The target was YabP, a sporulation protein from a Syntrophomonadaceae bacterium, and the binder was a 94-residue miniprotein.

Target sequence: MQTHNLVLTNREFLEVSGVTYVSSFDDREVVLDTGQGSLHVIGEDLNISQLSLDQGNVVIQGKIMCMEYKATAKSMKGKGKSLVNRILK

Starting binder: SREEYFEKALEILELLRNGEKVTVEPDGISVSSSGGSLADVVLRVLQYLRREGVSIEDALEVAEQVEEVLPDYRVKVVETESGKFRFELERVEN

Folding the sequences together gives this model.
Amino acid sequence: MQTHNLVLTNREFLEVSGVTYVSSFDDREVVLDTGQGSLHVIGEDLNISQLSLDQGNVVIQGKIMCMEYKATAKSMKGKGKSLVNRILK
Amino acid sequence: SREEYFEKALEILELLRNGEKVTVEPDGISVSSSGGSLADVVLRVLQYLRREGVSIEDALEVAEQVEEVLPDYRVKVVETESGKFRFELERVEN
Repeated sequence: MQTHNLVLTNREFLEVSGVTYVSSFDDREVVLDTGQGSLHVIGEDLNISQLSLDQGNVVIQGKIMCMEYKATAKSMKGKGKSLVNRILK
Repeated sequence: SREEYFEKALEILELLRNGEKVTVEPDGISVSSSGGSLADVVLRVLQYLRREGVSIEDALEVAEQVEEVLPDYRVKVVETESGKFRFELERVEN
């Protein structure tokens, strides 16, 4: 099991280890699932500049404004049908 | 144009489907012979499409093609604002 670390350099490079997968991303938010919880990275012009899910490493570039761990929703996978799920299928 | 970005994404996915090793350069259109894992390349393609603002319809088509390349994953397109979206990835349970 990989240790989870964060290294923030100049609020513009965030190096994250112990990442199990990338659950969502856009230019203002990147959500990473880690062994320590769901890490929400908030910022501007966010971009994943390095990505190795085999190694569990992710590097996010951009203007980093907030980093927050949220509890992983245990039942939020949802059996319900949102409009988005139907569009995907 | 947005259509050019969409078509480039499909070309990259076709290369991946055929077993080619590729890397998507920062400009989003260049391919090299070495790169990360298959999942890494796919995530870069999706990130690029999101940044370039392709239509939701085109994003859905790419998402379906990604699922052919990564059959263990489900790729969702979630509309966040009119004409804007994000990608969400989940591992498929079987």

The site centered on target strands carrying S23, F25 and N47 to L51, which the binder met mainly with its second helix and fourth strand. All structures and effects on binding were computed, not measured. Each mutant was compared with the baseline, the best design up to that point.

## L43I, R44Y and I56K

Together, L43I, R44Y and I56K were predicted to stabilize the complex. In helix 2, L43 had touched only target L51, whereas I43 also reached V22 and F25. R44 had hydrogen-bonded to the target's S49 backbone; Y44 bonded to the L51 backbone and packed against Q50 and L51. Position 56 made no steady contact. Fuller coverage of this hydrophobic patch plausibly helped, although the pose also shifted. This mutant became the baseline.

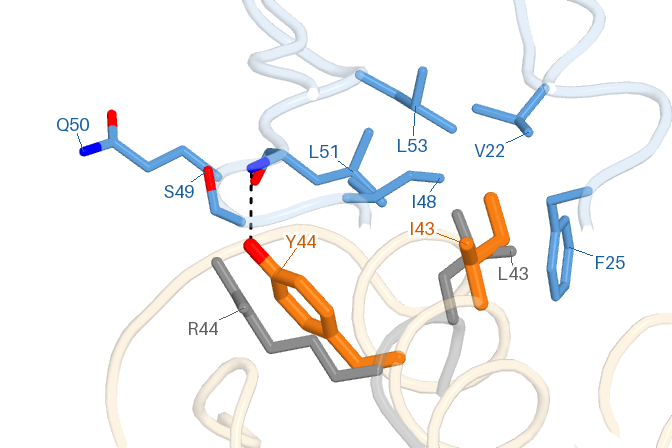
L43I and R44Y near target V22, F25 and L51, with old side chains gray, new ones orange and target residues blue. Here and below, any dashes link polar atoms that lie close in one sampled model; the text goes by what most predictions agree on, which may be fewer bonds.

## D40F and E88Y

D40F with E88Y gave what was probably a far worse binder. D40, in helix 2, had lain against target L51 and S52 and hydrogen-bonded to the L53 backbone, while E88, in strand 4, had only grazed S23 and S24. The mutant could not be placed reliably, perhaps because phenylalanine cannot supply aspartate's hydrogen bond.

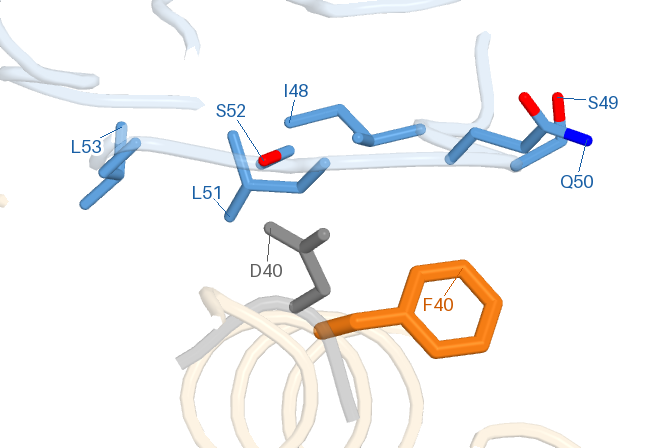
D40F beside target L51, S52 and L53.

## I43L, Y44R and Q47M

On this prediction, I43L, Y44R and Q47M would weaken binding. Two mutations restored starting residues. The third removed a helix 2 amide that had packed against target F25 and hydrogen-bonded to N47 and the I48 backbone. Methionine is a poor substitute for such polar contacts, but no dependable pose emerged and the three effects could not be separated.

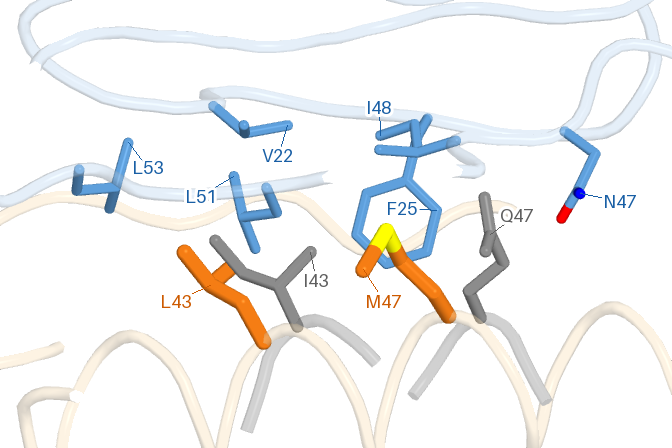
I43L and Q47M near target F25, N47, I48 and L51.

## D40Y and Y44W

With D40Y and Y44W in place, predicted binding was far weaker than for the baseline. The original residues had hydrogen-bonded to the target backbone at L53 and L51, respectively. Two larger rings may have crowded this stretch, though the mutant's placement was too uncertain to tell.

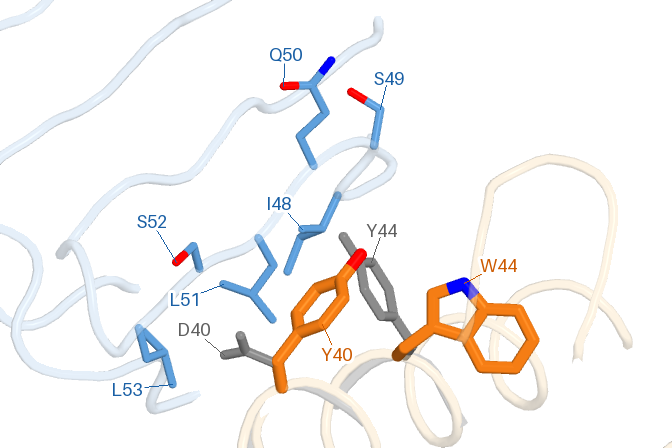
D40Y and Y44W along target S49 to L53.

## F85M

F85M was predicted to destabilize the complex greatly, and left no reliable pose. F85 had barely reached target D26, so its contacts did not explain the result. The ring may instead have supported strand 4 within the binder.

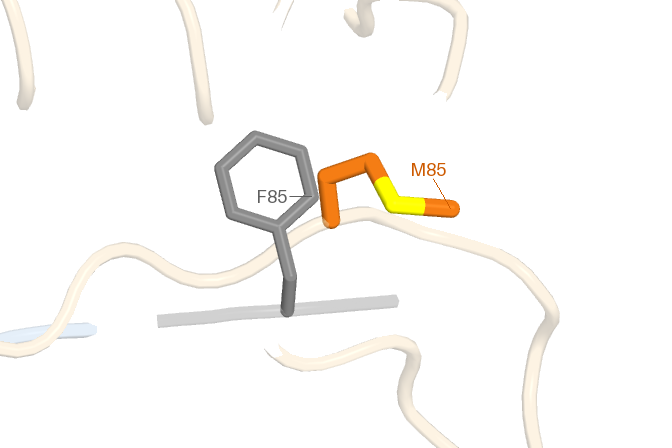
F85M, with no target residue close enough to be drawn.

## S37I, R51T and R91I

The combination of S37I, R51T and R91I was probably a much poorer binder, with no well-defined docking. Loop residue S37 had only brushed target D54, but R51, in helix 2, had hydrogen-bonded to N47, and R91, in strand 4, had rested against Y21. Short, branched replacements may have lacked the reach of these arginines.

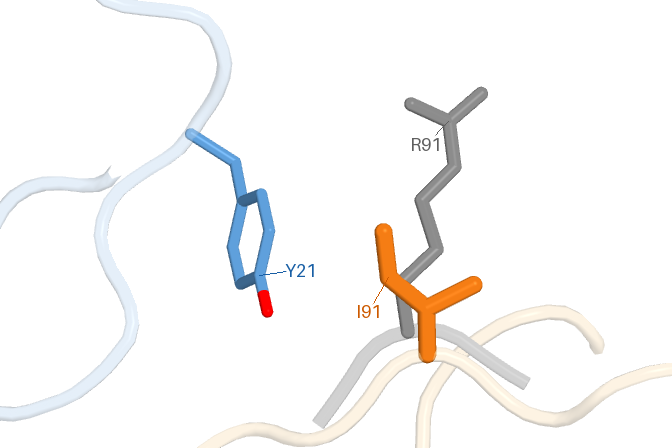
R91I beside target Y21.

## Y44L, K84Y and L89I

Y44L, K84Y and L89I were expected to weaken binding, and the pose became uncertain. K84Y removed a possible repulsion from target R28. However, leucine could not reproduce the side-chain hydrogen bond of Y44 to the target's L51 backbone. L89I also reshaped a strand 4 residue that had paired with target S23 through its backbone and packed against F25.

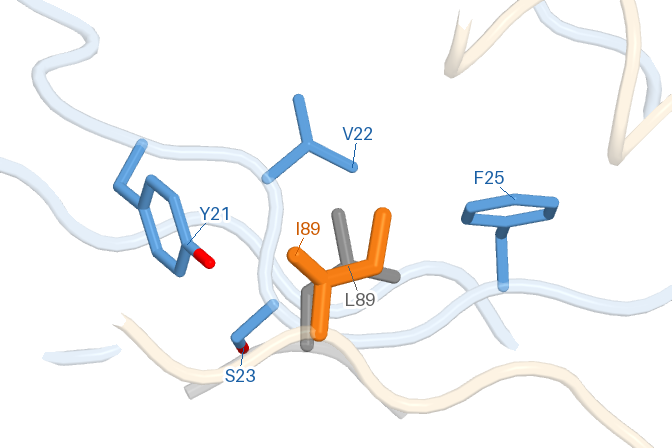
L89I near target S23 and F25.

## R50N and E93D

With R50N and E93D, modelled binding was stronger than for the baseline. R50, in helix 2, had formed a salt bridge with target D27; the shorter N50 hydrogen-bonded to D26 instead. Loop residue 93 went from no steady contact to grazing target K74.

The pose shifted, and binder R86 exchanged a hydrogen bond to target S24 for a salt bridge with D26, while binder R91 bonded to the T20 backbone. These gains apparently outweighed the lost bridge, the loss of binder Q47's contact with F25, and the approach of binder E88 to the like-charged D26. Both mutations were kept.

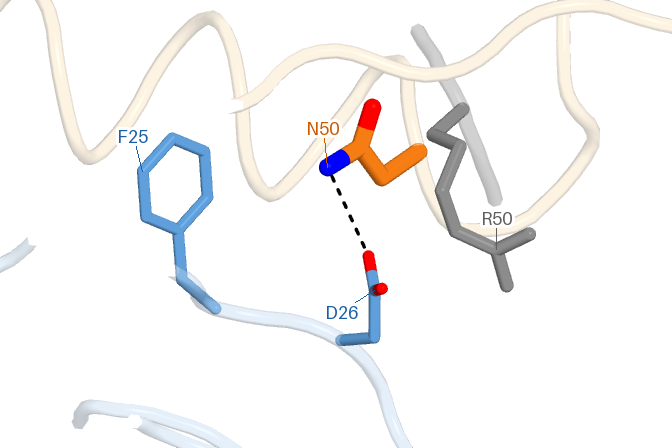
R50N beside target F25 and D26.

## E67H and V75L

E67H and V75L were predicted to destabilize the complex severely, leaving no trustworthy pose. Neither E67, in helix 3, nor V75, in strand 3, steadily touched the target in the baseline, so lost contacts offered no explanation.

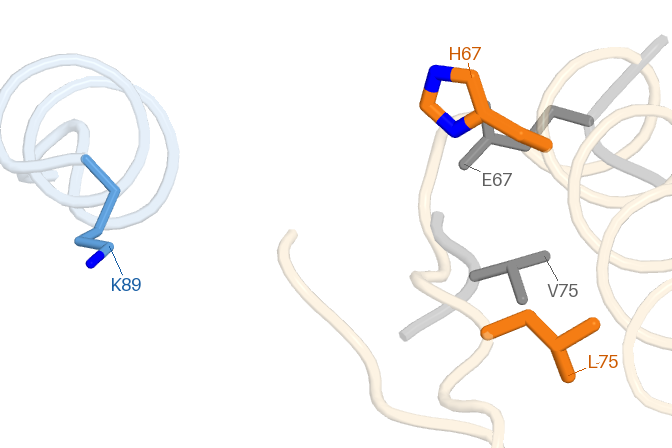
E67H and V75L, with target K89.

## F87D

F87D probably made a far worse binder, which could not be docked with confidence. F87, in strand 4, had only grazed target F25. A charge near that hydrophobic ring could be costly, and aspartate, a poor strand former, may also have disturbed the binder's fold.

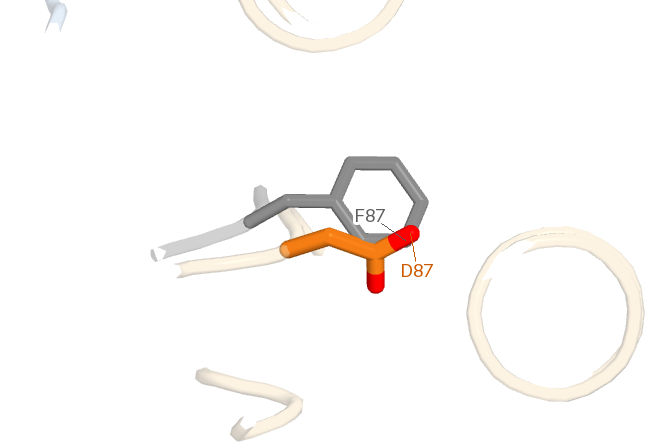
F87D, with no target residue near enough to show.

## L60I, L89Y and E90D

By prediction, L60I, L89Y and E90D would weaken binding greatly. Of these binder positions, only L89 had made steady contact, pairing with the target's S23 backbone and packing against F25. Tyrosine may have been too large there, but no reliable pose was available to confirm this.

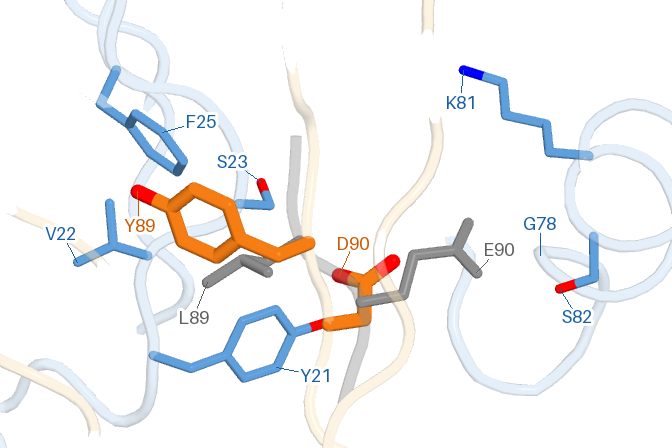
L89Y and E90D near target Y21, S23, F25 and K81.

## R86W

With R86W in strand 4, computed binding fell far below the baseline, and the pose was unresolved. Binder R86 had packed against target D26 and formed a salt bridge with it. Since this mutation stood alone, it suggested that neutral bulk could not replace a positive charge beside this acidic loop.

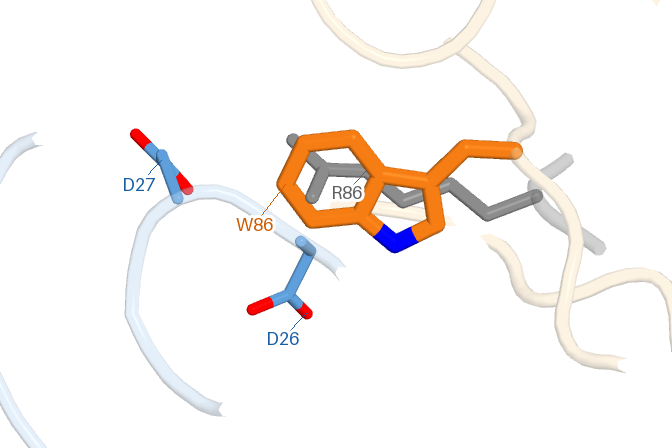
R86W beside target D26 and D27.

## Y44R, K56R and A63L

Y44R, K56R and A63L were predicted to destabilize the complex strongly, with no convincing placement. Y44 had packed against target L51 and bonded to its backbone, whereas the two helix 3 positions had no steady contacts. Loss of the tyrosine was a plausible cause, though crowding by the larger L63 could not be excluded.

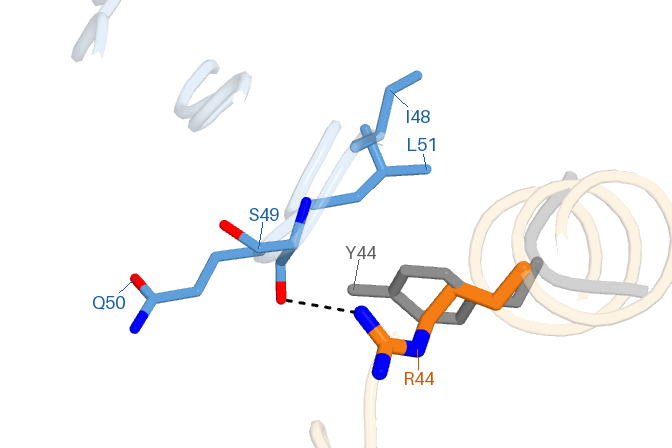
Y44R beside target S49, Q50 and L51.

## D40L and V77A

D40L with V77A was probably a much worse binder, and its pose was unreliable. Leucine, like the aromatics tried at position 40, lacked a carboxylate to bond with the target's L53 backbone. V77 had no steady target contact, but shortening it might have loosened strand 3.

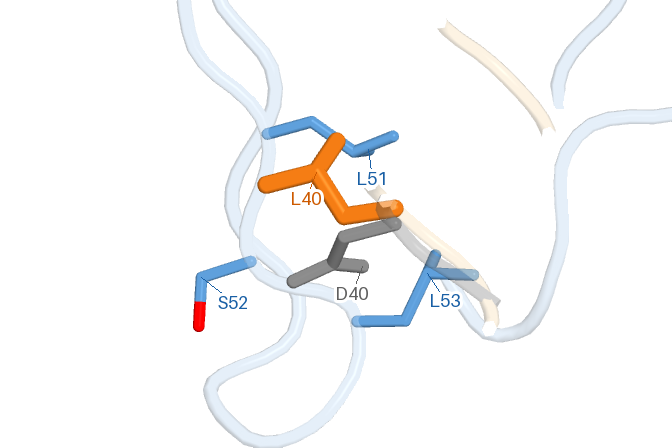
D40L beside target L51, S52 and L53.

## R74F

On this prediction, R74F would strengthen binding. Binder R74, in strand 3, had sat near the like-charged target R86. Phenylalanine removed that repulsion and packed against target M76, K81, N85 and R86, probably exploiting the hydrocarbon portions of these side chains.

The pose shifted as well. Binder A63 met target R86, binder K76 met target L88, and binder V77 formed a backbone hydrogen bond with target R86. This single mutation thus extended the interface along the target's C-terminal segment, and it joined the baseline.

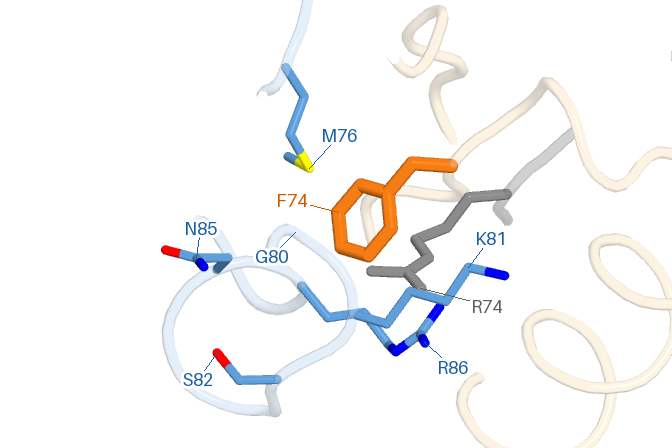
R74F among target M76, K81, N85 and R86.

## R51Q, Y73L and F74R

With R51Q, Y73L and F74R, predicted binding was far weaker than for the baseline, and docking was uncertain. F74R removed the ring and returned a positive charge to a basic part of the target. The other mutations altered binder R51, which had hydrogen-bonded to target N47, and Y73, which had packed against Y21. All three could have contributed.

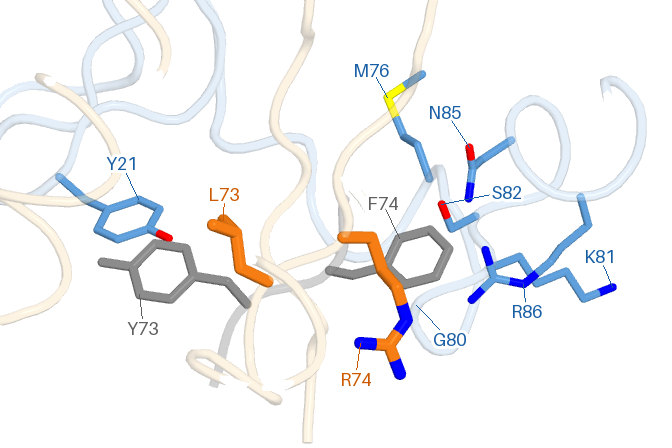
F74R and Y73L near target Y21, M76, K81 and R86.

## N18R, I29L and V78I

N18R, I29L and V78I were predicted to stabilize the complex. Positions 18, in helix 1, and 29, in strand 2, made no steady target contact before or after. In strand 3, I78 packed against target L88 as valine had, perhaps more fully with its extra carbon. Binder E88 also gained packing and a hydrogen bond with target S24. No single mutation could be credited, and all three were retained.

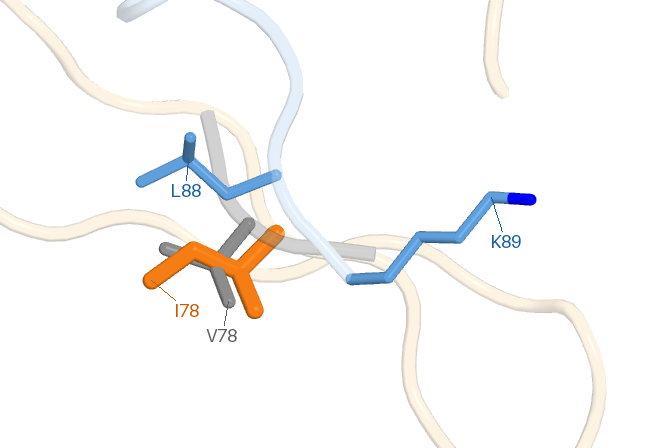
V78I beside target L88 and K89.

## R86H, L89V and V92E

R86H, L89V and V92E, all in strand 4, probably gave a far worse binder. H86 packed against target S24 and D26 but offered D26 only a hydrogen bond in place of the salt bridge. V89 kept the backbone pairing with target S23 but no longer reached F25. V92 had packed against target K81, whereas E92 barely met S82.

As the pose shifted, binder F87 gained contacts with F25, but binder L60 lost target R86 and I87, and binder F74 lost M76. The new contacts apparently did not compensate.

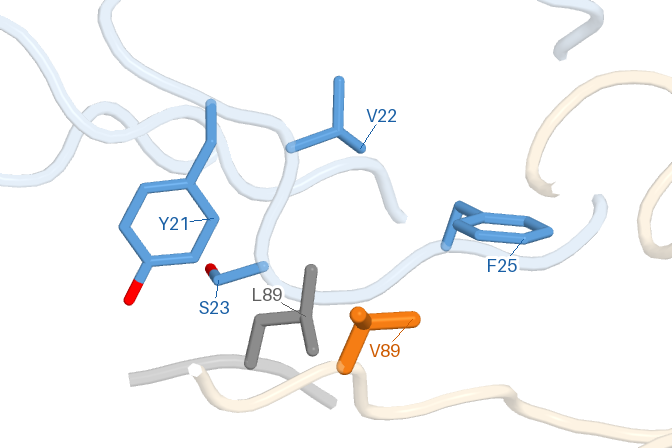
L89V near target S23 and F25.

## What the predictions favored

The best design carried N18R, I29L, L43I, R44Y, R50N, I56K, R74F, V78I and E93D. It had a confidently modelled interface and was predicted to bind far better than the starting binder.

Final binder: SREEYFEKALEILELLRRGEKVTVEPDGLSVSSSGGSLADVVIYVLQYLNREGVSKEDALEVAEQVEEVLPDYFVKVIETESGKFRFELERVDN

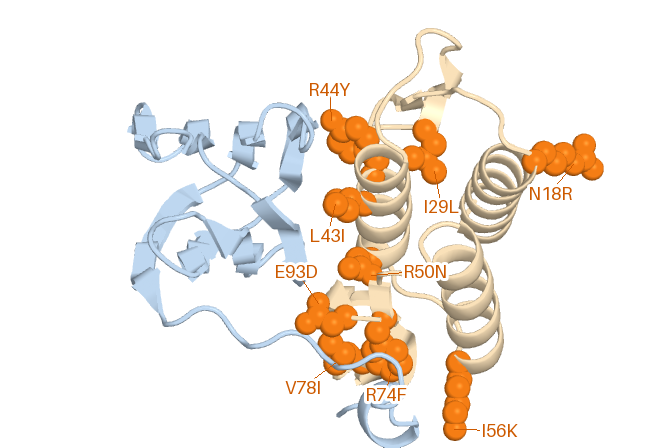
The final complex, with the target pale blue, the binder pale orange and side chains differing from the start as orange spheres.

The predictions favored hydrophobic coverage of target V22, F25 and L51, supplied by binder I43, Y44, L46 and L89. Polar groups bordered this patch: binder D40 and Y44 bonded to the target backbone, Q47 and R51 engaged target N47, and an arginine at binder position 86 paired with target D26.

Along the target's C-terminal segment, they favored a neutral aromatic at binder position 74 and aliphatic residues at 60 and 78 against target I87 and L88. Binder E67 formed a salt bridge with target R86, and backbone hydrogen bonds tied strands 3 and 4 to the target.

The clearest things to avoid were a positive charge at binder position 74, loss of the charge at 86, and replacement of F85 or F87, despite their slight target contact. Mutants with hydrophobic residues at 40, or further substitutions of Y44 or L89, were also consistently disfavored, although each carried other mutations.